The target is the uncharacterized protein AF_0307 from Archaeoglobus fulgidus.

Target sequence: GSAVDYILEKNFGDRFVKKEFKLWPYYENIKEVIKWIENESDAVAFSSHTARLFDSTLLERRGIKIIPIIFVRHPIIRIHSAYHYERKQVDIFRPGPVIARNTDFKGYVEIRLAIPRQEFNVSNFHVFRLADMLHGEKNMKPLEKALIALKRLPFIGLVEEFEKSMTKLEETVREYFPEFKASVIRTNVQFSPDMPLEERLKIIKNEVGKDFYKKLMEINEEDMVLWEKVVDMYKEGF

Starting nanobody, numbered sequentially along the chain: QWQLVESGGGLVQAGGSLRLSCTASGFTFSSYAMGWYRQTAGNEREWVAFITSGGSTTYADSVKGRFTISRDNAKNTVYLQMNSLKPEDTAVYYCAARTYVSYGKSWYDYWGQGTPVTVSS

Computed backbone of the complex, before any changes:
Amino acid sequence: GSAVDYILEKNFGDRFVKKEFKLWPYYENIKEVIKWIENESDAVAFSSHTARLFDSTLLERRGIKIIPIIFVRHPIIRIHSAYHYERKQVDIFRPGPVIARNTDFKGYVEIRLAIPRQEFNVSNFHVFRLADMLHGEKNMKPLEKALIALKRLPFIGLVEEFEKSMTKLEETVREYFPEFKASVIRTNVQFSPDMPLEERLKIIKNEVGKDFYKKLMEINEEDMVLWEKVVDMYKEGF
Amino acid sequence: QWQLVESGGGLVQAGGSLRLSCTASGFTFSSYAMGWYRQTAGNEREWVAFITSGGSTTYADSVKGRFTISRDNAKNTVYLQMNSLKPEDTAVYYCAARTYVSYGKSWYDYWGQGTPVTVSS
Repeated sequence: GSAVDYILEKNFGDRFVKKEFKLWPYYENIKEVIKWIENESDAVAFSSHTARLFDSTLLERRGIKIIPIIFVRHPIIRIHSAYHYERKQVDIFRPGPVIARNTDFKGYVEIRLAIPRQEFNVSNFHVFRLADMLHGEKNMKPLEKALIALKRLPFIGLVEEFEKSMTKLEETVREYFPEFKASVIRTNVQFSPDMPLEERLKIIKNEVGKDFYKKLMEINEEDMVLWEKVVDMYKEGF
Repeated sequence: QWQLVESGGGLVQAGGSLRLSCTASGFTFSSYAMGWYRQTAGNEREWVAFITSGGSTTYADSVKGRFTISRDNAKNTVYLQMNSLKPEDTAVYYCAARTYVSYGKSWYDYWGQGTPVTVSS
């Protein structure tokens, strides 16, 4: 999110660009993203909330190396944070901010699940995003695609291990940009790094009630598998 | 099996009112958010209004202040009260529910047959 944007802006200045795209259909999205990357010939860093992931060989055959910078987070925490972020937006055109401003958290989830093409915002979001790397694999389940994508990615961040993630990001990017620095970001302490994950989850569970929390966990089972895999990778020091 | 049946559409003069109803069967109605959509010829269905299982409502900007969604869980029915109707509200109106089936990890959309609304100028 915004912490990574700050790092990229600090390191690359006017060679850092941002753009948003229509999410659907998939192939039109990646067509526009690839066009953007090719047309921004002076840029070296690109940020978008709505660019979908694709097989990097599409650009590597054109001489462009892509290092996707992707973070995962505990799925329940991510959804809750997204709700509060969107609630603060003044945007009247996108459905997320409109829904968030007019509901409590439980209602936000209920409505996002009820609107076609909105469910990924509250159900297996990370699996949905990573599976896009293998979008054309019709016979493969989304979690399988996401786990393969995880193995192919040159970098994966874990929000719960933000400092370790920044160290890893520096190592990855310094292969191409030796002066790259990511370690200075912790000066913005607006995230809640001091509250234990279990306590945050208990607060959310009390907010939505036990039955709804169980449903929320159920519809995010694949994201839990993915998240736990990345947690294990960070424990092992990969 | 899940069924949704809309009623209450028709022809009305601009400035008039209509009340649409959608009766549900085959599922635990009170546990689901319900929504209304509308569709004009040659276009995709557009979202109109939603009501949560707890009764919170949200509306598309084009209908906010004119349309009211409500539900009666005892009757398994969701309503759309449409006031101050305009010719651009002419469409086929659909109610919808959406569910996640854990077995197979699939999303299913349930739609009614639609009820036509024509607003004459």

All structures and binding outcomes here are computer predictions, not measurements.

## Round 1: D61→E, S120→K

The binder's framework swaps D61→E and S120→K are predicted to boost binding greatly. The starting nanobody cannot be placed reliably on the target, whereas this variant docks with E61 against target I92. Glutamate's extra methylene may help it reach that hydrophobic side chain. Binder K120 makes no lasting contact, but neither swap is tested alone. The variant becomes the parent, the best design so far and the base for further swaps.

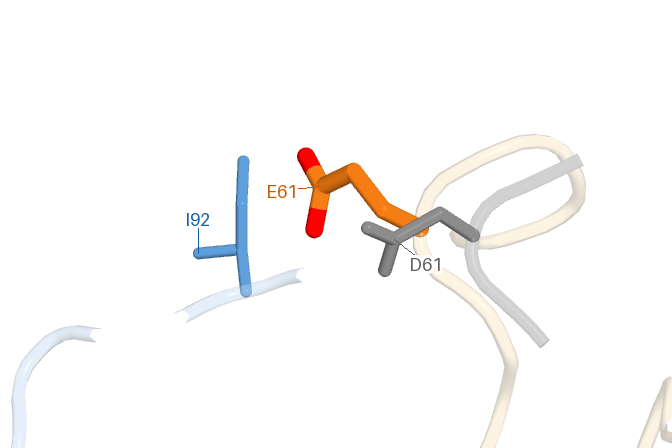
Binder D61→E beside target I92, with the old side chain in gray, the new one in orange and the target in blue. The close-ups each come from a single predicted structure, whose polar contacts are dashed; the text counts only contacts that most of the models share.

## Round 2: E61→D, R98→L, K120→S

With E61→D, R98→L and K120→S, the modelled interface deteriorates sharply. In the parent, R98 of the CDR3 loop forms a salt bridge with target E119, hydrogen-bonds to the target backbone at L113 and I115, and lies against A114, I115 and P116. The variant has no dependable placement. Leucine cannot make those polar bonds, but undoing round 1 could also explain the loss. The parent stays.

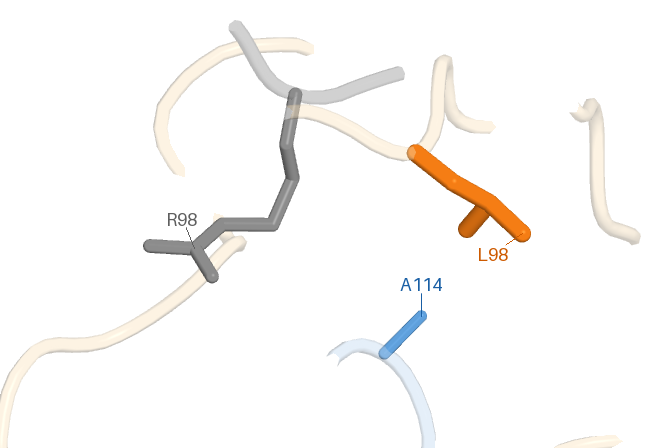
R98→L near target A114, with the old binder superimposed on the new pose.

## Round 3: T58→Y, S106→T

Pairing T58→Y in CDR2 with S106→T in CDR3 is predicted to be very harmful. The parent's T58 only grazes target V98, I99, N102 and I111, and its S106 has no regular partner. The variant no longer docks convincingly and is dropped. Tyrosine may be too bulky for its present surroundings, although its effect is not isolated.

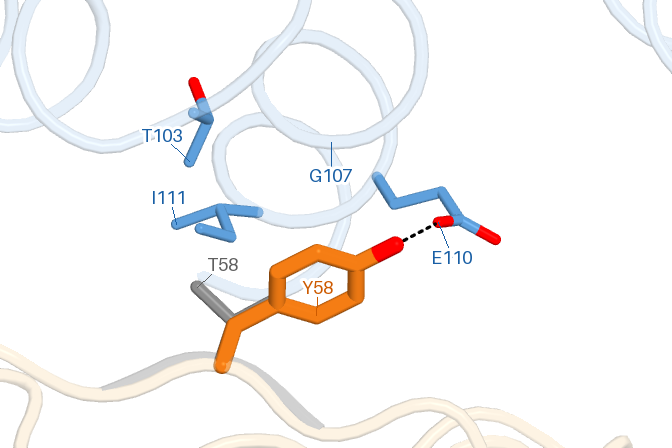
T58→Y with target T103, G107, E110 and I111, the old binder overlaid on the new pose.

## Round 4: T58→Y, E61→D, K120→S

The combination of T58→Y, E61→D and K120→S is predicted to diminish binding greatly. No clear binding mode replaces the parent's contacts at positions 58 and 61. This variant amounts to the starting nanobody plus Y58, so tyrosine alone does not rescue that sequence. The parent is retained.

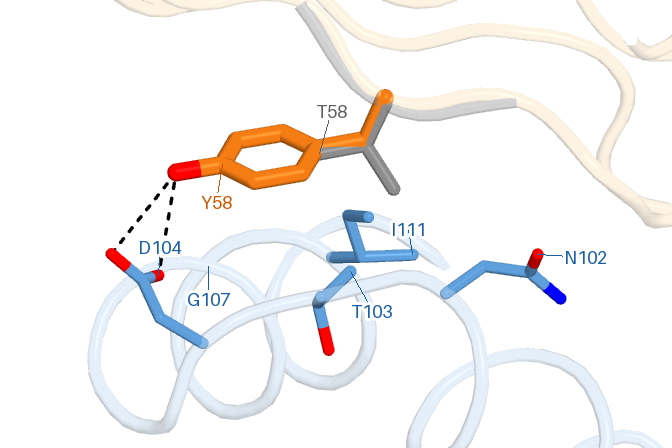
T58→Y with target N102, T103, D104, G107 and I111, the old binder aligned to the new pose.

## Round 5: V78→L, V101→T

After V78→L in the framework and V101→T in CDR3, the modelled interface improves slightly. Neither position consistently touches the target before or after, though binder Y37 gains packing against target P116. The benefit is presumably indirect, and the contacts do not show which swap supplies it. Both pass into the new parent.

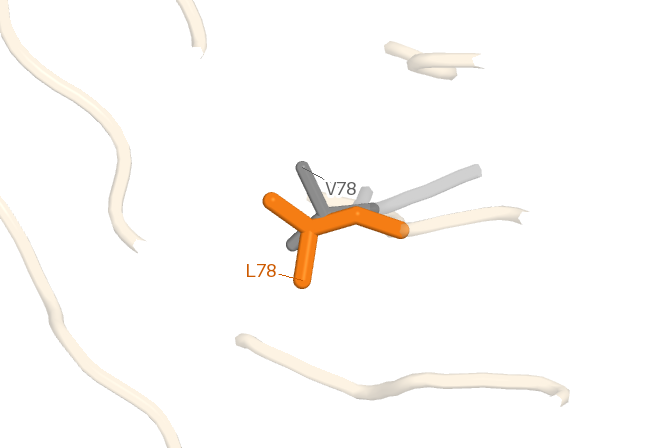
V78→L, with no target residue near enough to draw.

## Round 6: S53→I

The single CDR2 swap S53→I is predicted to be severely harmful. Binder S53 hydrogen-bonds to target E110 through both its backbone and its side chain, and with isoleucine the nanobody loses its defined position. Replacing a small hydroxyl group with a branched hydrocarbon probably deprives the carboxylate of a partner and crowds the backbone bond. The parent keeps S53.

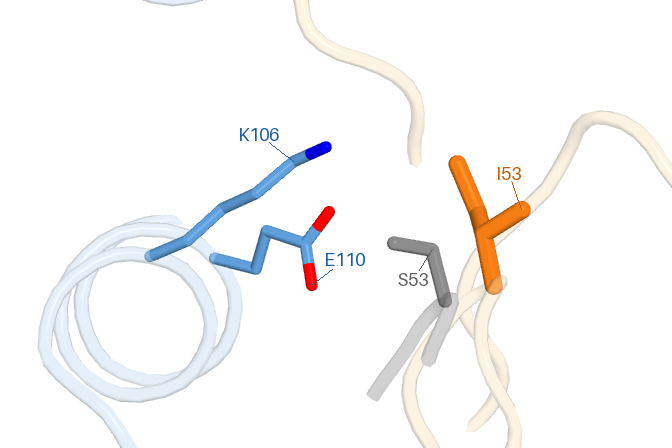
S53→I beside target K106 and E110.

## Round 7: A14→P, S31→N, R98→M

Together, A14→P, S31→N and R98→M make the modelled interface deteriorate steeply. Binder A14 and S31 have no persistent contacts in the parent, while R98 bonds to target E119 and the L113 backbone. Methionine keeps much of arginine's length but lacks its charge and hydrogen-bond donors, making it the likeliest, though unproven, reason that docking becomes unreliable. All three swaps are discarded.

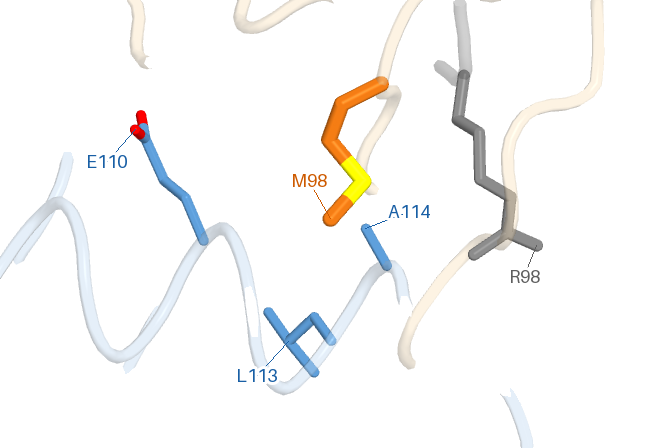
R98→M near target E110, L113 and A114, with the old binder overlaid on the new pose.

## Round 8: A97→K, Y103→G

The CDR3 swaps A97→K and Y103→G are predicted to diminish binding slightly. Binder position 97 makes no steady contact in either form. Neither does Y103, whereas G103 brushes target N124, E218, I219 and E221. Binder Y100 gains packing on target K215, and binder T58 loses it on target V98. Glycine may loosen the loop, but these mixed changes offer no clear cause. The parent stands.

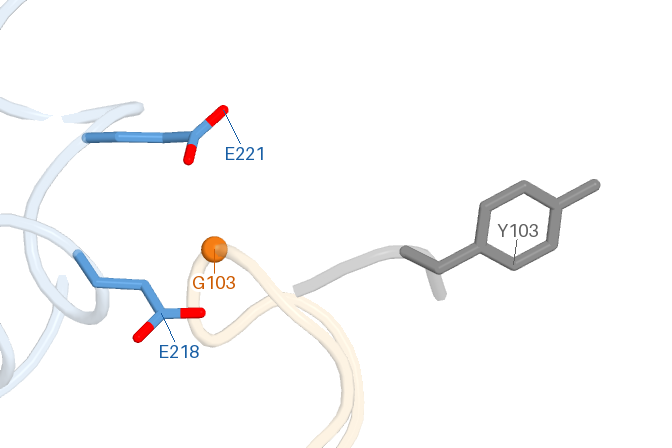
Y103→G near target E218 and E221, with the old binder superimposed on the new pose.

## Round 9: R98→L

On its own, R98→L is predicted to be highly harmful. Leucine can form neither the salt bridge to target E119 nor the hydrogen bond to the target's L113 backbone, and no credible docking remains. This parent's way of binding therefore appears to depend on arginine, and the swap is rejected.

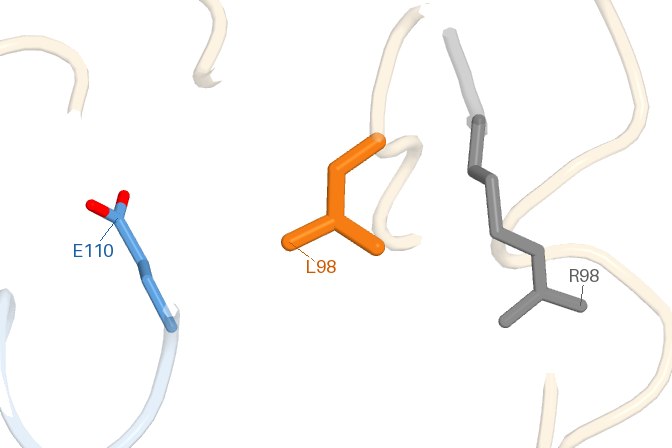
R98→L near target E110, with the old binder aligned to the new pose.

## Round 10: T40→A, T58→Y, S102→T

The modelled interface deteriorates greatly under T40→A, T58→Y and S102→T. In the parent, T58 rests on target V98 and I99, S102 packs against and hydrogen-bonds to target E218, and T40 has no stable contact. The variant cannot be positioned with confidence. Crowding by tyrosine or by threonine's added methyl group could be responsible. The parent is unchanged.

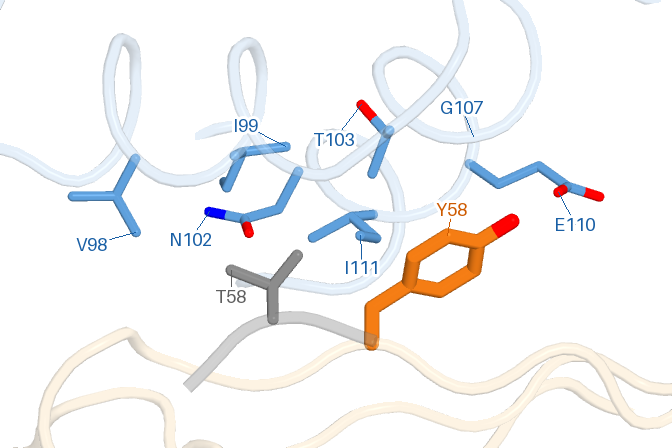
T58→Y among target V98, I99, N102, T103, G107, E110 and I111.

## Round 11: F50→V, T58→Y, L78→V, R98→L

Combining F50→V, T58→Y, L78→V and R98→L is predicted to boost binding greatly. The nanobody shifts on the target. Binder F50 covers target I111, A114 and I115 in the parent, and the smaller V50 keeps I111 and A114. Binder Y58 now lies against target I99, I111 and I115. Binder W47 gains packing on target I115 and P116, as does binder T52 on target E110.

Binder L98 gives up arginine's bonds and only skims target E110, and the salt bridge from binder K105 to target E221 disappears. Binder position 78, restored to valine, still makes no steady contact.

A plausible reading is that removing the phenylalanine ring makes room for tyrosine, allowing a more hydrophobic fit that no longer needs R98. That would fit the poor results for Y58 and L98 alongside F50, although no swap can be credited individually. This variant becomes the parent.

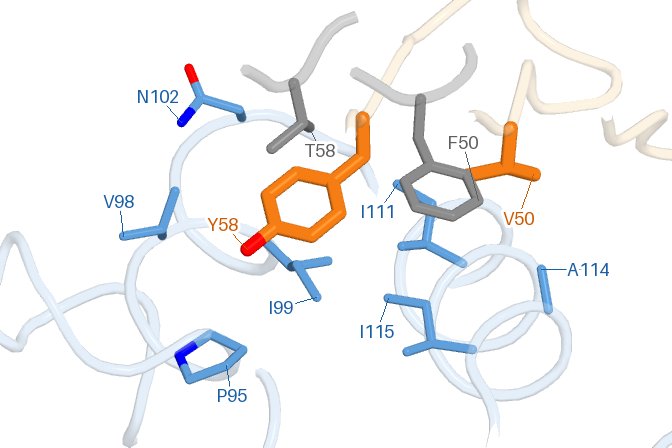
T58→Y and F50→V with target P95, V98, I99, N102, I111, A114 and I115.

## Round 12: S56→Q

In CDR2, S56→Q is predicted to be harmless but to bring no real gain. Glutamine keeps serine's packing on target T103 and reaches far enough to hydrogen-bond to target D104. Binder Y100 and W107 also gain contacts, while binder Y108 leaves target L113. The new hydrogen bonds may do little more than replace bonds to water. The parent keeps S56.

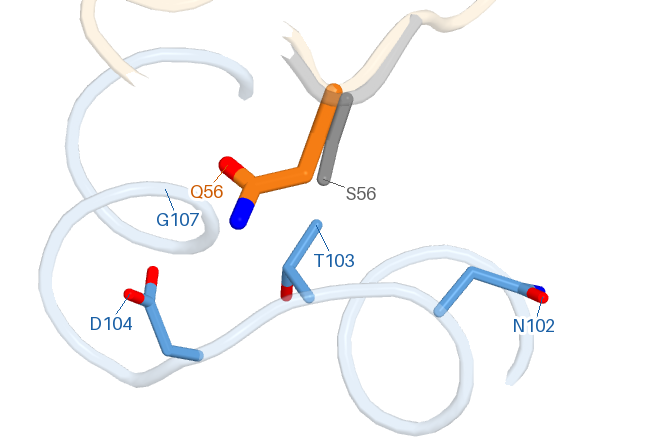
S56→Q beside target N102, T103, D104 and G107.

## Round 13: S106→Y

The CDR3 swap S106→Y is predicted to diminish binding. Unlike serine, tyrosine settles against target E119 and S123, and binder S56, S102 and Y103 gain contacts too. Binder Y108 again loses target L113, but that loss is tolerated in round 12, so the contacts do not explain the decline. The swap is not kept.

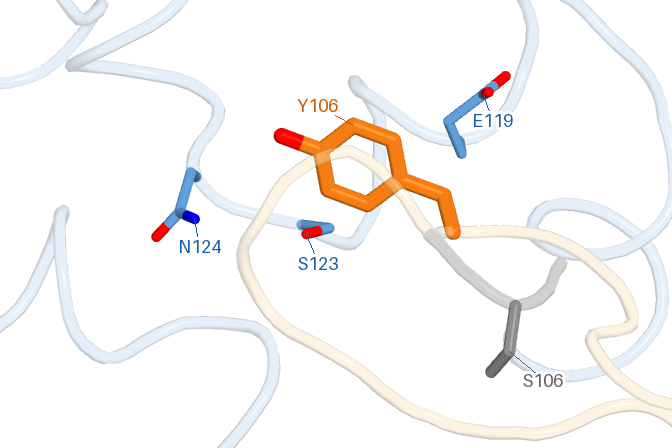
S106→Y near target E119, S123 and N124, with the old binder overlaid on the new pose.

## Round 14: A97→K

With A97→K alone, the modelled interface probably deteriorates. Neither alanine nor lysine steadily engages the target. Binder Y108 moves from target L113 to P116 and the I115 backbone, while binder W47 loses target P116. The long, charged side chain may disturb its neighbors within the nanobody. The parent keeps A97.

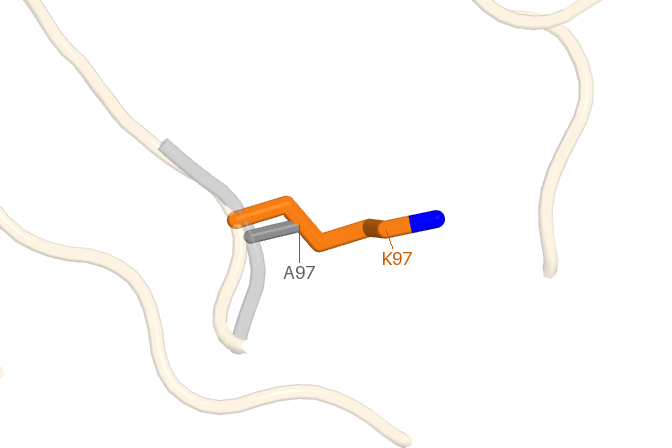
A97→K, with no target residue within drawing range.

## Round 15: E61→D, A97→K

Making E61→D together with A97→K leaves predicted binding about the same. Neither position holds a target contact before or after, so E61's early packing on target I92 is already absent in this parent. Binder Y58, Y100 and W107 gain contacts with target V98, E110 and S123, respectively, while binder Y108 loses target L113. These changes may offset one another, and neither swap is adopted.

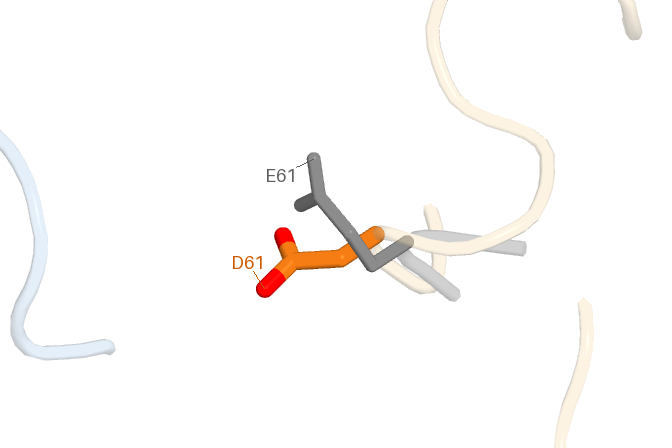
E61→D, with no target residue close enough to show.

## The best design and what the target favors

The round 11 design is the best overall, with far better predicted binding than the start and a moderately confident modelled interface. It carries F50→V, T58→Y, D61→E, R98→L, V101→T and S120→K.

Final sequence: QWQLVESGGGLVQAGGSLRLSCTASGFTFSSYAMGWYRQTAGNEREWVAVITSGGSTYYAESVKGRFTISRDNAKNTVYLQMNSLKPEDTAVYYCAALTYTSYGKSWYDYWGQGTPVTVKS

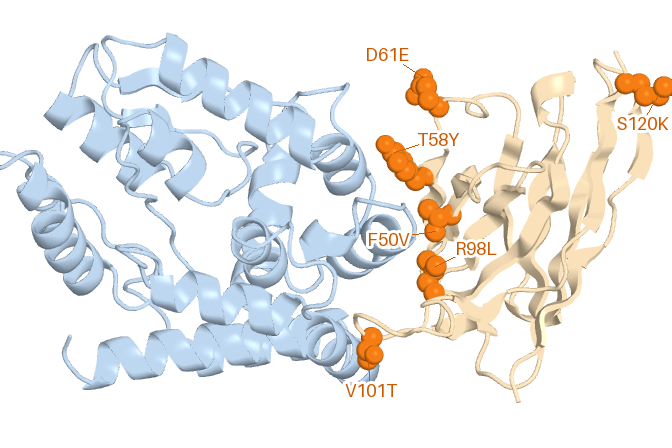
The final complex, with the target in pale blue, the binder in pale orange and side chains that differ from the start as orange spheres.

The predictions favor a binder that covers the target's hydrophobic patch of I99, I111, A114, I115 and P116 with CDR2 and the nearby framework. The preferred combination is a compact hydrophobic V50 with aromatic W47 and Y58. Beside the patch, target E110 is best served by a small hydrogen-bonding residue at binder position 53, supported by packing from binder A33 and T52. Binder Y37 bonds to the target's A114 backbone, while binder S56 and Y108 rest on target T103 and L113, respectively.

The predictions disfavor isoleucine at binder position 53, tyrosine at 106 and, less certainly, lysine at 97. Extra contacts at the edge of the site do not reliably help. Y58 and L98 fare poorly in every variant that retains F50, so the modelled interface favors choosing binder positions 50, 58 and 98 together.